The target was a DUF4385 domain-containing protein from leotiomyceta: MPKKKQANSPESTGYTFNPSDFPTPALSDEALRMSYRIARGEQGVLTFEPYKSILLPHWRFKTVPIAENSSSILYEAFTHYVKAGDLVGADMARKFIQMGMTRAKRYANHKGGKKYDRSARELEKEGGKRVELPKSEEHAGREEKLRASEVFRELWRRCTGDERYVELKAEFVAEQKRWDGGSKD

The starting binder was a nanobody: EVQLVESGGGLVQPGGSLRLSCAASGFDFEDYYMSWVRQAPGKGLEWIGRIQLDGYTDYNPSLKSLVTISRDNSKNTLYLQMNSLRAEDTATYYCARESEESMWRDKPSFDYMDYWGQGTTVTVSS

Co-folded model of the target and the binder:
Amino acid sequence: MPKKKQANSPESTGYTFNPSDFPTPALSDEALRMSYRIARGEQGVLTFEPYKSILLPHWRFKTVPIAENSSSILYEAFTHYVKAGDLVGADMARKFIQMGMTRAKRYANHKGGKKYDRSARELEKEGGKRVELPKSEEHAGREEKLRASEVFRELWRRCTGDERYVELKAEFVAEQKRWDGGSKD
Amino acid sequence: EVQLVESGGGLVQPGGSLRLSCAASGFDFEDYYMSWVRQAPGKGLEWIGRIQLDGYTDYNPSLKSLVTISRDNSKNTLYLQMNSLRAEDTATYYCARESEESMWRDKPSFDYMDYWGQGTTVTVSS
Repeated sequence: MPKKKQANSPESTGYTFNPSDFPTPALSDEALRMSYRIARGEQGVLTFEPYKSILLPHWRFKTVPIAENSSSILYEAFTHYVKAGDLVGADMARKFIQMGMTRAKRYANHKGGKKYDRSARELEKEGGKRVELPKSEEHAGREEKLRASEVFRELWRRCTGDERYVELKAEFVAEQKRWDGGSKD
Repeated sequence: EVQLVESGGGLVQPGGSLRLSCAASGFDFEDYYMSWVRQAPGKGLEWIGRIQLDGYTDYNPSLKSLVTISRDNSKNTLYLQMNSLRAEDTATYYCARESEESMWRDKPSFDYMDYWGQGTTVTVSS
């Protein structure tokens, strides 16, 4: 449990973690499992099914309470996937946590001027595009976004330092190297 | 101000090894993917590899057996270990910070590397 947020559970915000909502298809589908690349960019993560559709509904970072709930659910999903041995699910959950971390910090550091990320892909995720409003200035939302980023970062560090995840990742890389060589020995 | 300073270049014999460093300052190093790139005299840029936030690496397939990239976020430092060096590995070696657009894409592109070091020269003498 994170020291900072464990006092009040994210479940009180309307979603209770349920392992049956996070299936592990990569465990039984070798072609699916081997089609995943750890190196995938954000675009590739946001299009990798079925894991994207499983995880994306839980990814939000607009406010600290939203980030706390989102990061907690995604971390429980990560832990669930690690325990099940599903590296693909675990790595995608970690990537969503990472994206929450980096996106929230980026929005905190780029006030409402013309220096916002102008990619249509990224602006659409924020919903309602706060870029044009004076309150998107560094005073209005900067501290909130920085705190939201730190909420994700704490859990991201737990994912990346998780010993079981590190082992699964090494095993996955070795398996994929053999798969790419056309051998299943 | 964003700064990337490579060091560790020099003269090395064929078959030798060399470790390059890139000291980063002026930005939150731990939040960025980083790349190594090289340029042989009279040649174009050649991407060597990248390292993600958590230390995961991708390499140019033609160089994969020669290089290892690592990072130490506590020291804001990127490393390139090179082994079994050949005369054709003579080049100026650059570290580069990858923009968020680069992290969005599956493959890095020089156009999305927004800050570069000045480079360090490695000479592999025959």

The site combined a basic helical surface with a loop at target residues 38–41. The binder's Asp28, Glu30, Asp31, Asp54 and Glu100 formed salt bridges to the helices, and its Leu53 lay against target Gln98 and Trp156. Binder Tyr56 covered the loop, while CDR3 hydrogen-bonded to the target backbone from Gly41 to Gln43.

All structures and binding outcomes here were computational predictions, not measurements.

## Variant 1: CDR2 and CDR3

Tyr56Phe, Met103Phe, Trp104Phe and Asp106Pro together were predicted to destabilize the complex severely, so the starting design remained the running best. The variant could not be placed reliably. Proline would remove binder Asp106's hydrogen bond to target Gly41, and phenylalanine offers less surface than tryptophan, but no single edit could be blamed.

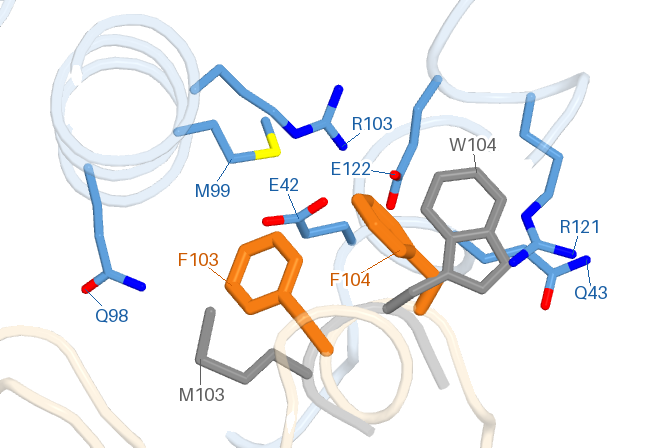
Trp104Phe and Met103Phe, overlaid on the earlier pose near target Glu42 and Gln43, with old side chains gray, new ones orange and target residues blue. These views use one predicted model apiece and draw its polar contacts as dashes; the text follows the consensus of the predictions, so the two can differ.

## Variant 2: position 103

Met103Phe alone was computed to be favorable and was carried forward. The backbone hydrogen bond to target Glu42 survived, and the ring added packing against Glu42 and Thr102. That packing presumably outweighed the loss of binder Asp54's salt bridge to target Lys169.

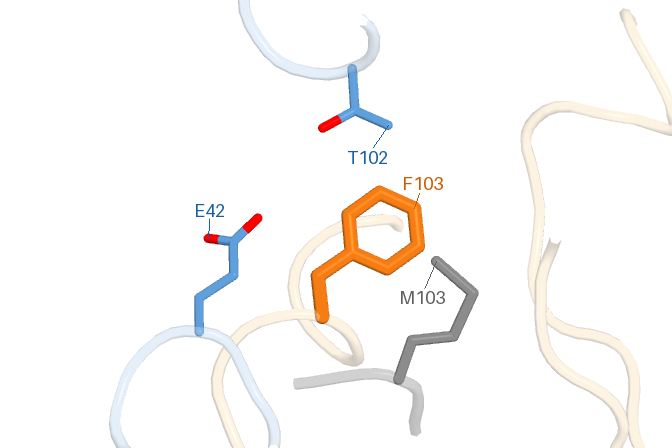
Met103Phe beside target Glu42 and Thr102.

## Variant 3: all three CDRs

Combining Glu30Asp, Tyr56Phe, Asp106Pro and Tyr112Ser was computed to be highly unfavorable, and the set was dropped. No dependable pose emerged. Shortening binder Glu30 may have strained its salt bridges to target Arg153 and Arg157, although the proline shared with variant 1 was also a suspect.

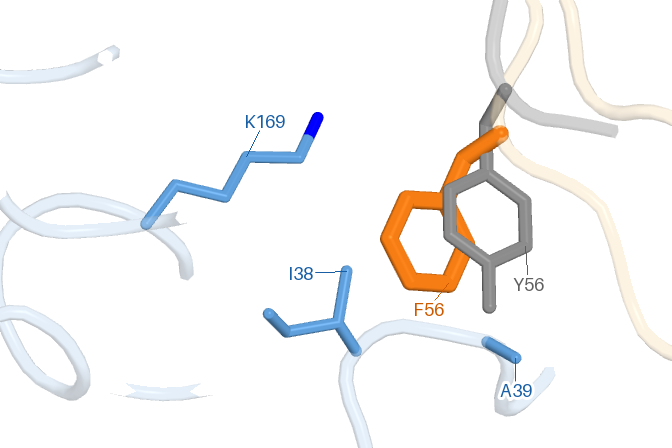
Tyr56Phe with target Ile38, Ala39 and Lys169.

## Variant 4: positions 56, 57, 107 and 111

Tyr56Phe, Thr57Ala, Lys107Arg and Asp111His were predicted to stabilize the complex, and all entered the running best. Without its hydroxyl, the binder's ring at 56 still covered target Ile38 and Ala39 and also reached Lys169 and Val173. Binder His111 met target Glu124, while positions 57 and 107 still made no lasting contact.

Elsewhere, binder Gln52 gained a hydrogen bond to the backbone of target Ala39, and binder Asp54 engaged target Thr160 and Lys169. The benefit could not be assigned to one edit.

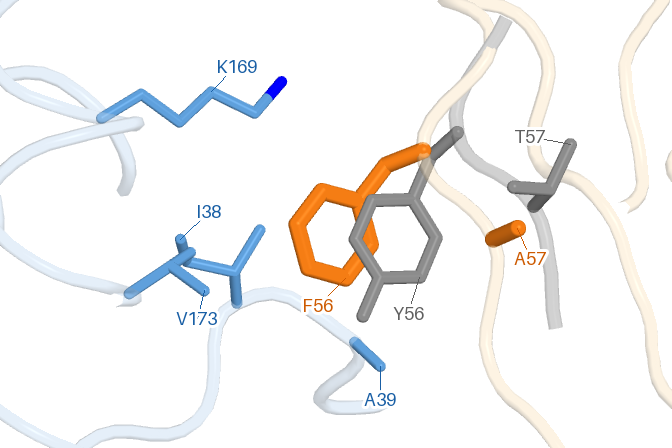
Tyr56Phe and Thr57Ala with target Ile38, Ala39, Lys169 and Val173.

## Variant 5: position 53

Leu53Met was computed to be unfavorable and was not kept. Methionine lay against target Gln98 and Trp156 just as leucine had, but binder Phe103 lost contact with target Thr102. The branched, less flexible leucine may have seated the binder more precisely.

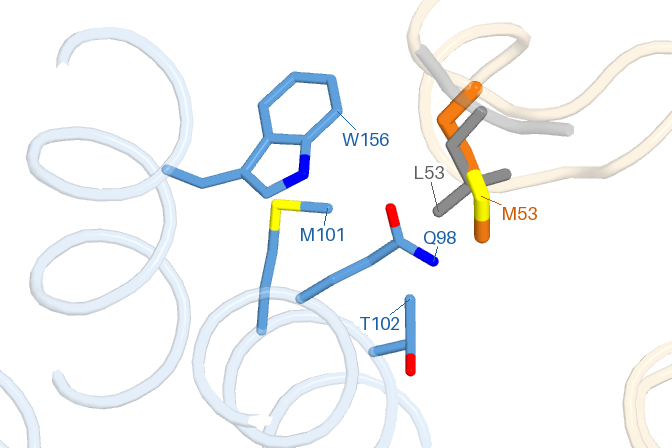
Leu53Met among target Gln98, Met101, Thr102 and Trp156.

## Variant 6: positions 33, 53, 104 and 107

A large destabilization was predicted for Tyr33Ser, Leu53Met, Trp104Phe and Arg107Ser, leaving the running best unchanged. Serine lacked the hydrogen bond that binder Tyr33 had made to target Gln98. Binder Phe104 lost the tryptophan's packing against target Gln43 and Leu46, along with its backbone bond to Glu42. New contacts, such as binder Met53 with target Thr102, apparently did not compensate, though the individual costs could not be separated.

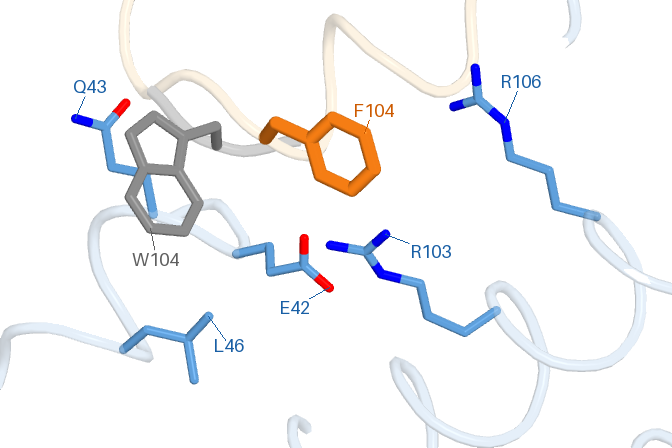
Trp104Phe with target Glu42, Gln43 and Leu46.

## Variant 7: position 106

Asp106Arg was predicted to destabilize the complex strongly and was discarded. Aspartate had hydrogen-bonded to the backbone of target Gly41, whereas arginine only grazed Ala39 and Gly41. A short carboxylate can accept a bond from a backbone amide, a role that a long, positively charged donor probably could not fill.

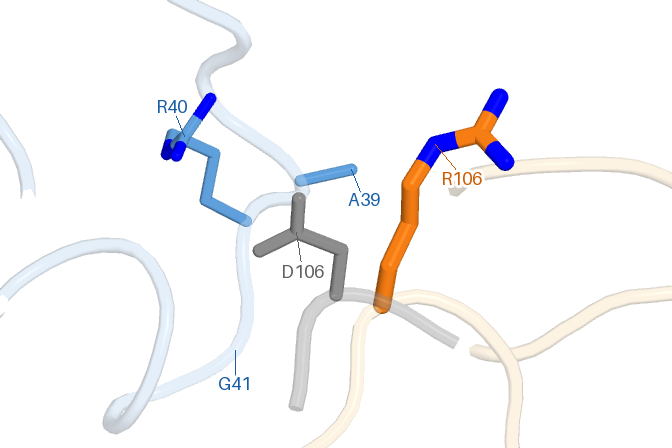
Asp106Arg beside target Ala39, Arg40 and Gly41.

## Variant 8: position 115

Tyr115Phe was computed to be essentially neutral and was not adopted. Either ring made only glancing contact with target Glu132, suggesting that the hydroxyl contributed little. Binder Phe56 slipped away from target Val173 without evident cost.

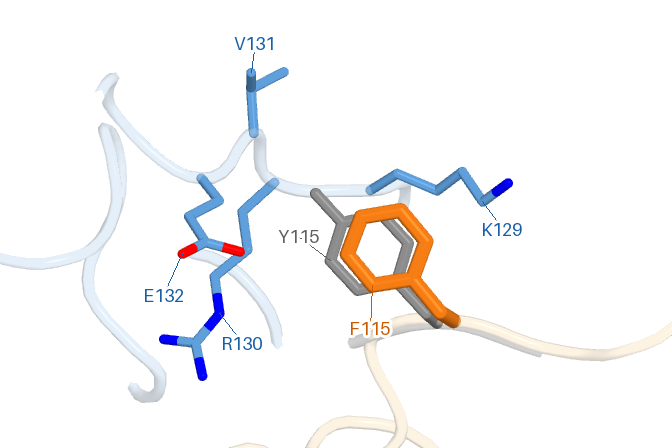
Tyr115Phe near target Lys129, Arg130, Val131 and Glu132.

## Variant 9: along CDR3

Together, Trp104Phe, Arg105Leu, Asp106Pro and His111Asp were computed to be very unfavorable, and none was retained. The binding geometry was too uncertain to read new contacts. The edits altered the binder segment that had gripped target Gly41 to Gln43, and like the earlier variants containing Asp106Pro, this one did not isolate the proline's effect.

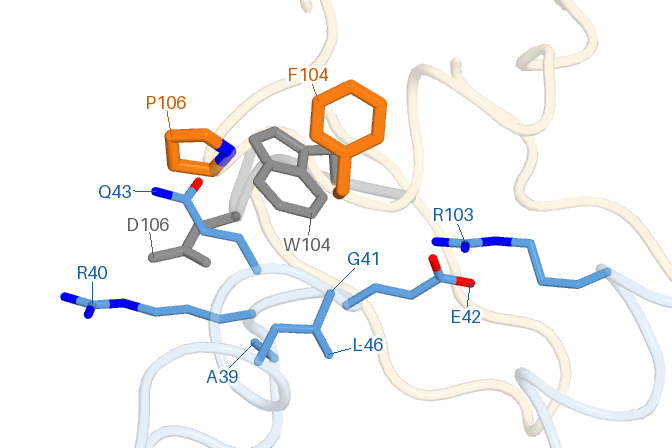
Trp104Phe and Asp106Pro with target Gly41, Glu42, Gln43 and Leu46.

## Variant 10: position 28

Predicted stability hardly moved with Asp28Glu, so aspartate stayed. Both acids formed a salt bridge with target Lys105, whose flexible side chain could presumably accommodate the extra methylene.

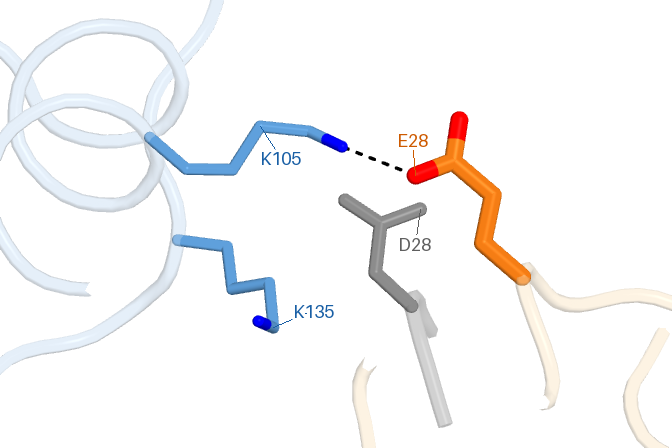
Asp28Glu with target Lys105 and Lys135.

## Variant 11: leucine at 105

Arg105Leu was predicted to destabilize the complex and was set aside. Both residues merely brushed target Gly41, but their neighbors changed: binder Phe103 lost its packing on target Thr102, and binder Trp104 lost its backbone bond to target Glu42. Leucine may therefore have acted indirectly, by shifting CDR3.

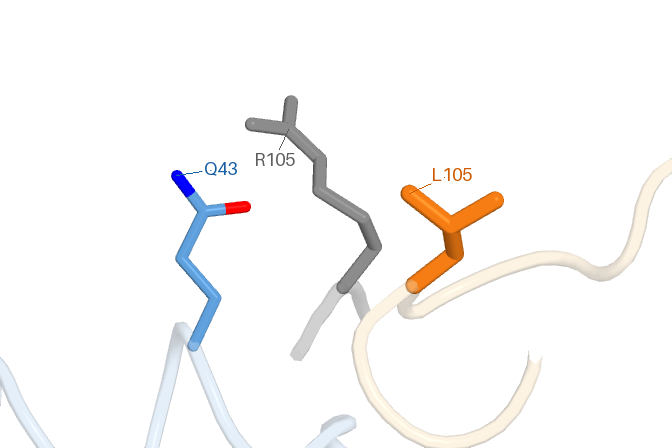
Arg105Leu near target Gln43.

## Variant 12: asparagine at 104

Trp104Asn was computed to be strongly unfavorable, and tryptophan was kept. The indole had spread across target Glu42, Gln43 and Leu46. Asparagine only skimmed this region, and the position's backbone hydrogen bonds disappeared too, suggesting that the large ring helped hold the main chain in register.

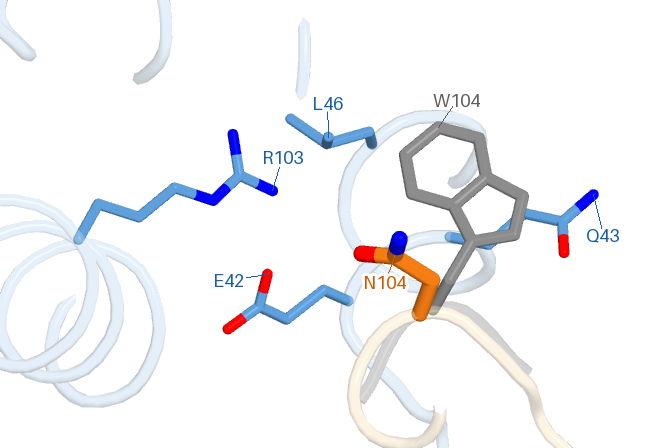
Trp104Asn with target Glu42, Gln43, Leu46 and Arg103.

## Variant 13: aspartate at 104

Trp104Asp was also predicted to destabilize the complex, though less severely, and was dropped. Aspartate still contacted target Gln43 but lost the backbone bonds and remaining packing, and it brought a like charge close to target Glu42. Binder Glu30 also lost its salt bridge to target Arg157. Removing the indole was the likely common cost, but the contacts did not clearly explain why aspartate fared better than asparagine.

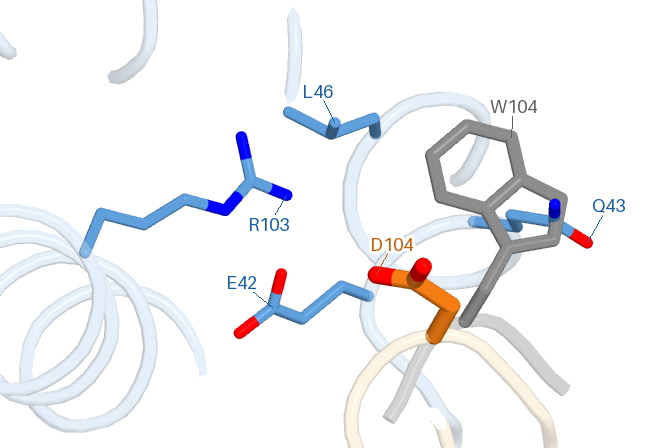
Trp104Asp with target Glu42, Gln43, Leu46 and Arg103.

## Variant 14: position 31

Asp31Met was computed to be favorable and joined the running best. It traded salt bridges to target Lys105 and Arg153 for packing against those same residues, plus Met101 and Thr102. Lysine and arginine have long aliphatic stems, which plausibly suited methionine.

Meanwhile, binder Asp28 picked up a salt bridge to target Arg153, perhaps offsetting the lost charge. Target Trp156 gained packing from binder Glu30 while losing it from binder Asp54, and binder Asp58 lost contact with target Ala39.

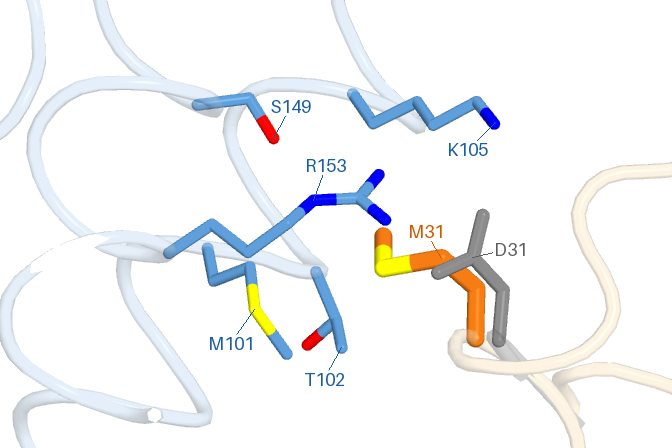
Asp31Met among target Met101, Thr102, Lys105 and Arg153.

## Variant 15: glycine at 105

Arg105Gly left predicted stability about the same and was not carried forward. Arginine had lightly contacted target Gly41 and Gln43, and glycine still grazed Gly41. The arginine side chain thus seemed dispensable, so the penalty in variant 11 probably came from introducing leucine rather than removing a charge.

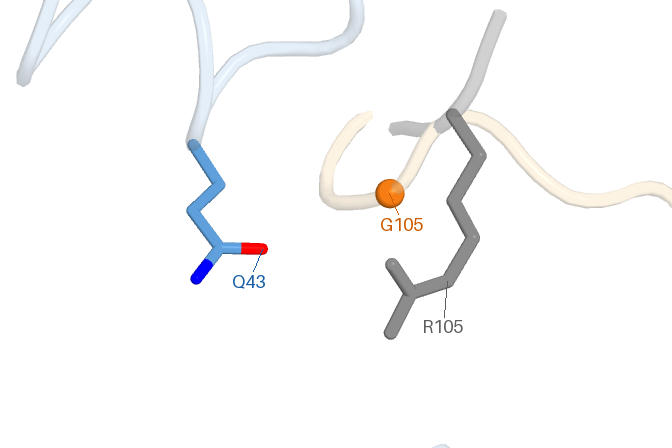
Arg105Gly near target Gln43.

## The resulting design

The best design overall was variant 14, carrying Asp31Met, Tyr56Phe, Thr57Ala, Met103Phe, Lys107Arg and Asp111His. It was predicted to form a far more stable complex than the starting nanobody, with a confidently modelled interface.

Its sequence was: EVQLVESGGGLVQPGGSLRLSCAASGFDFEMYYMSWVRQAPGKGLEWIGRIQLDGFADYNPSLKSLVTISRDNSKNTLYLQMNSLRAEDTATYYCARESEESFWRDRPSFHYMDYWGQGTTVTVSS

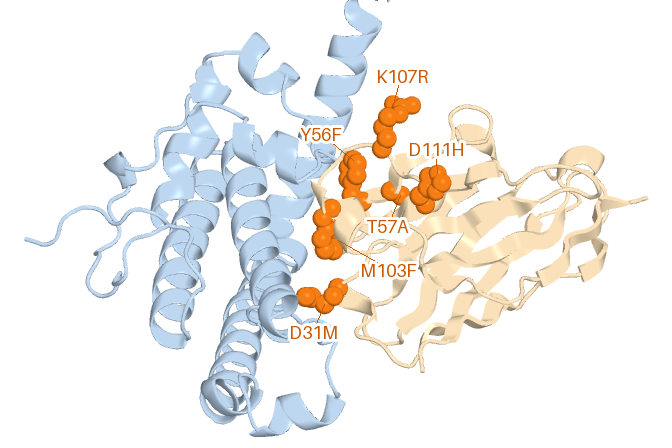
The final complex, with the target pale blue, the binder pale orange and side chains that differ from the start as orange spheres.

## What the target wants

Along target Gly41 to Leu46, the predictions favored a CDR3 that paired with the backbone and packed aromatic rings around it. That meant phenylalanine at binder position 103, tryptophan at 104 and a short hydrogen-bond acceptor, aspartate, at 106.

On the basic helices, they favored a mixture of charge and nonpolar packing. Acids at binder positions 28, 30, 54 and 100 supplied salt bridges, with either acid serving at 28, while methionine was preferred to aspartate at 31 and leucine to methionine at 53. Binder Gln52 and Phe56 held the target loop around Ala39, although Phe56 was favorable only as part of a group.

The predictions argued against small polar residues at binder position 104, arginine at 106 and leucine at 105. Phenylalanine at 104 and proline at 106 also looked risky, but that evidence came only from combined edits.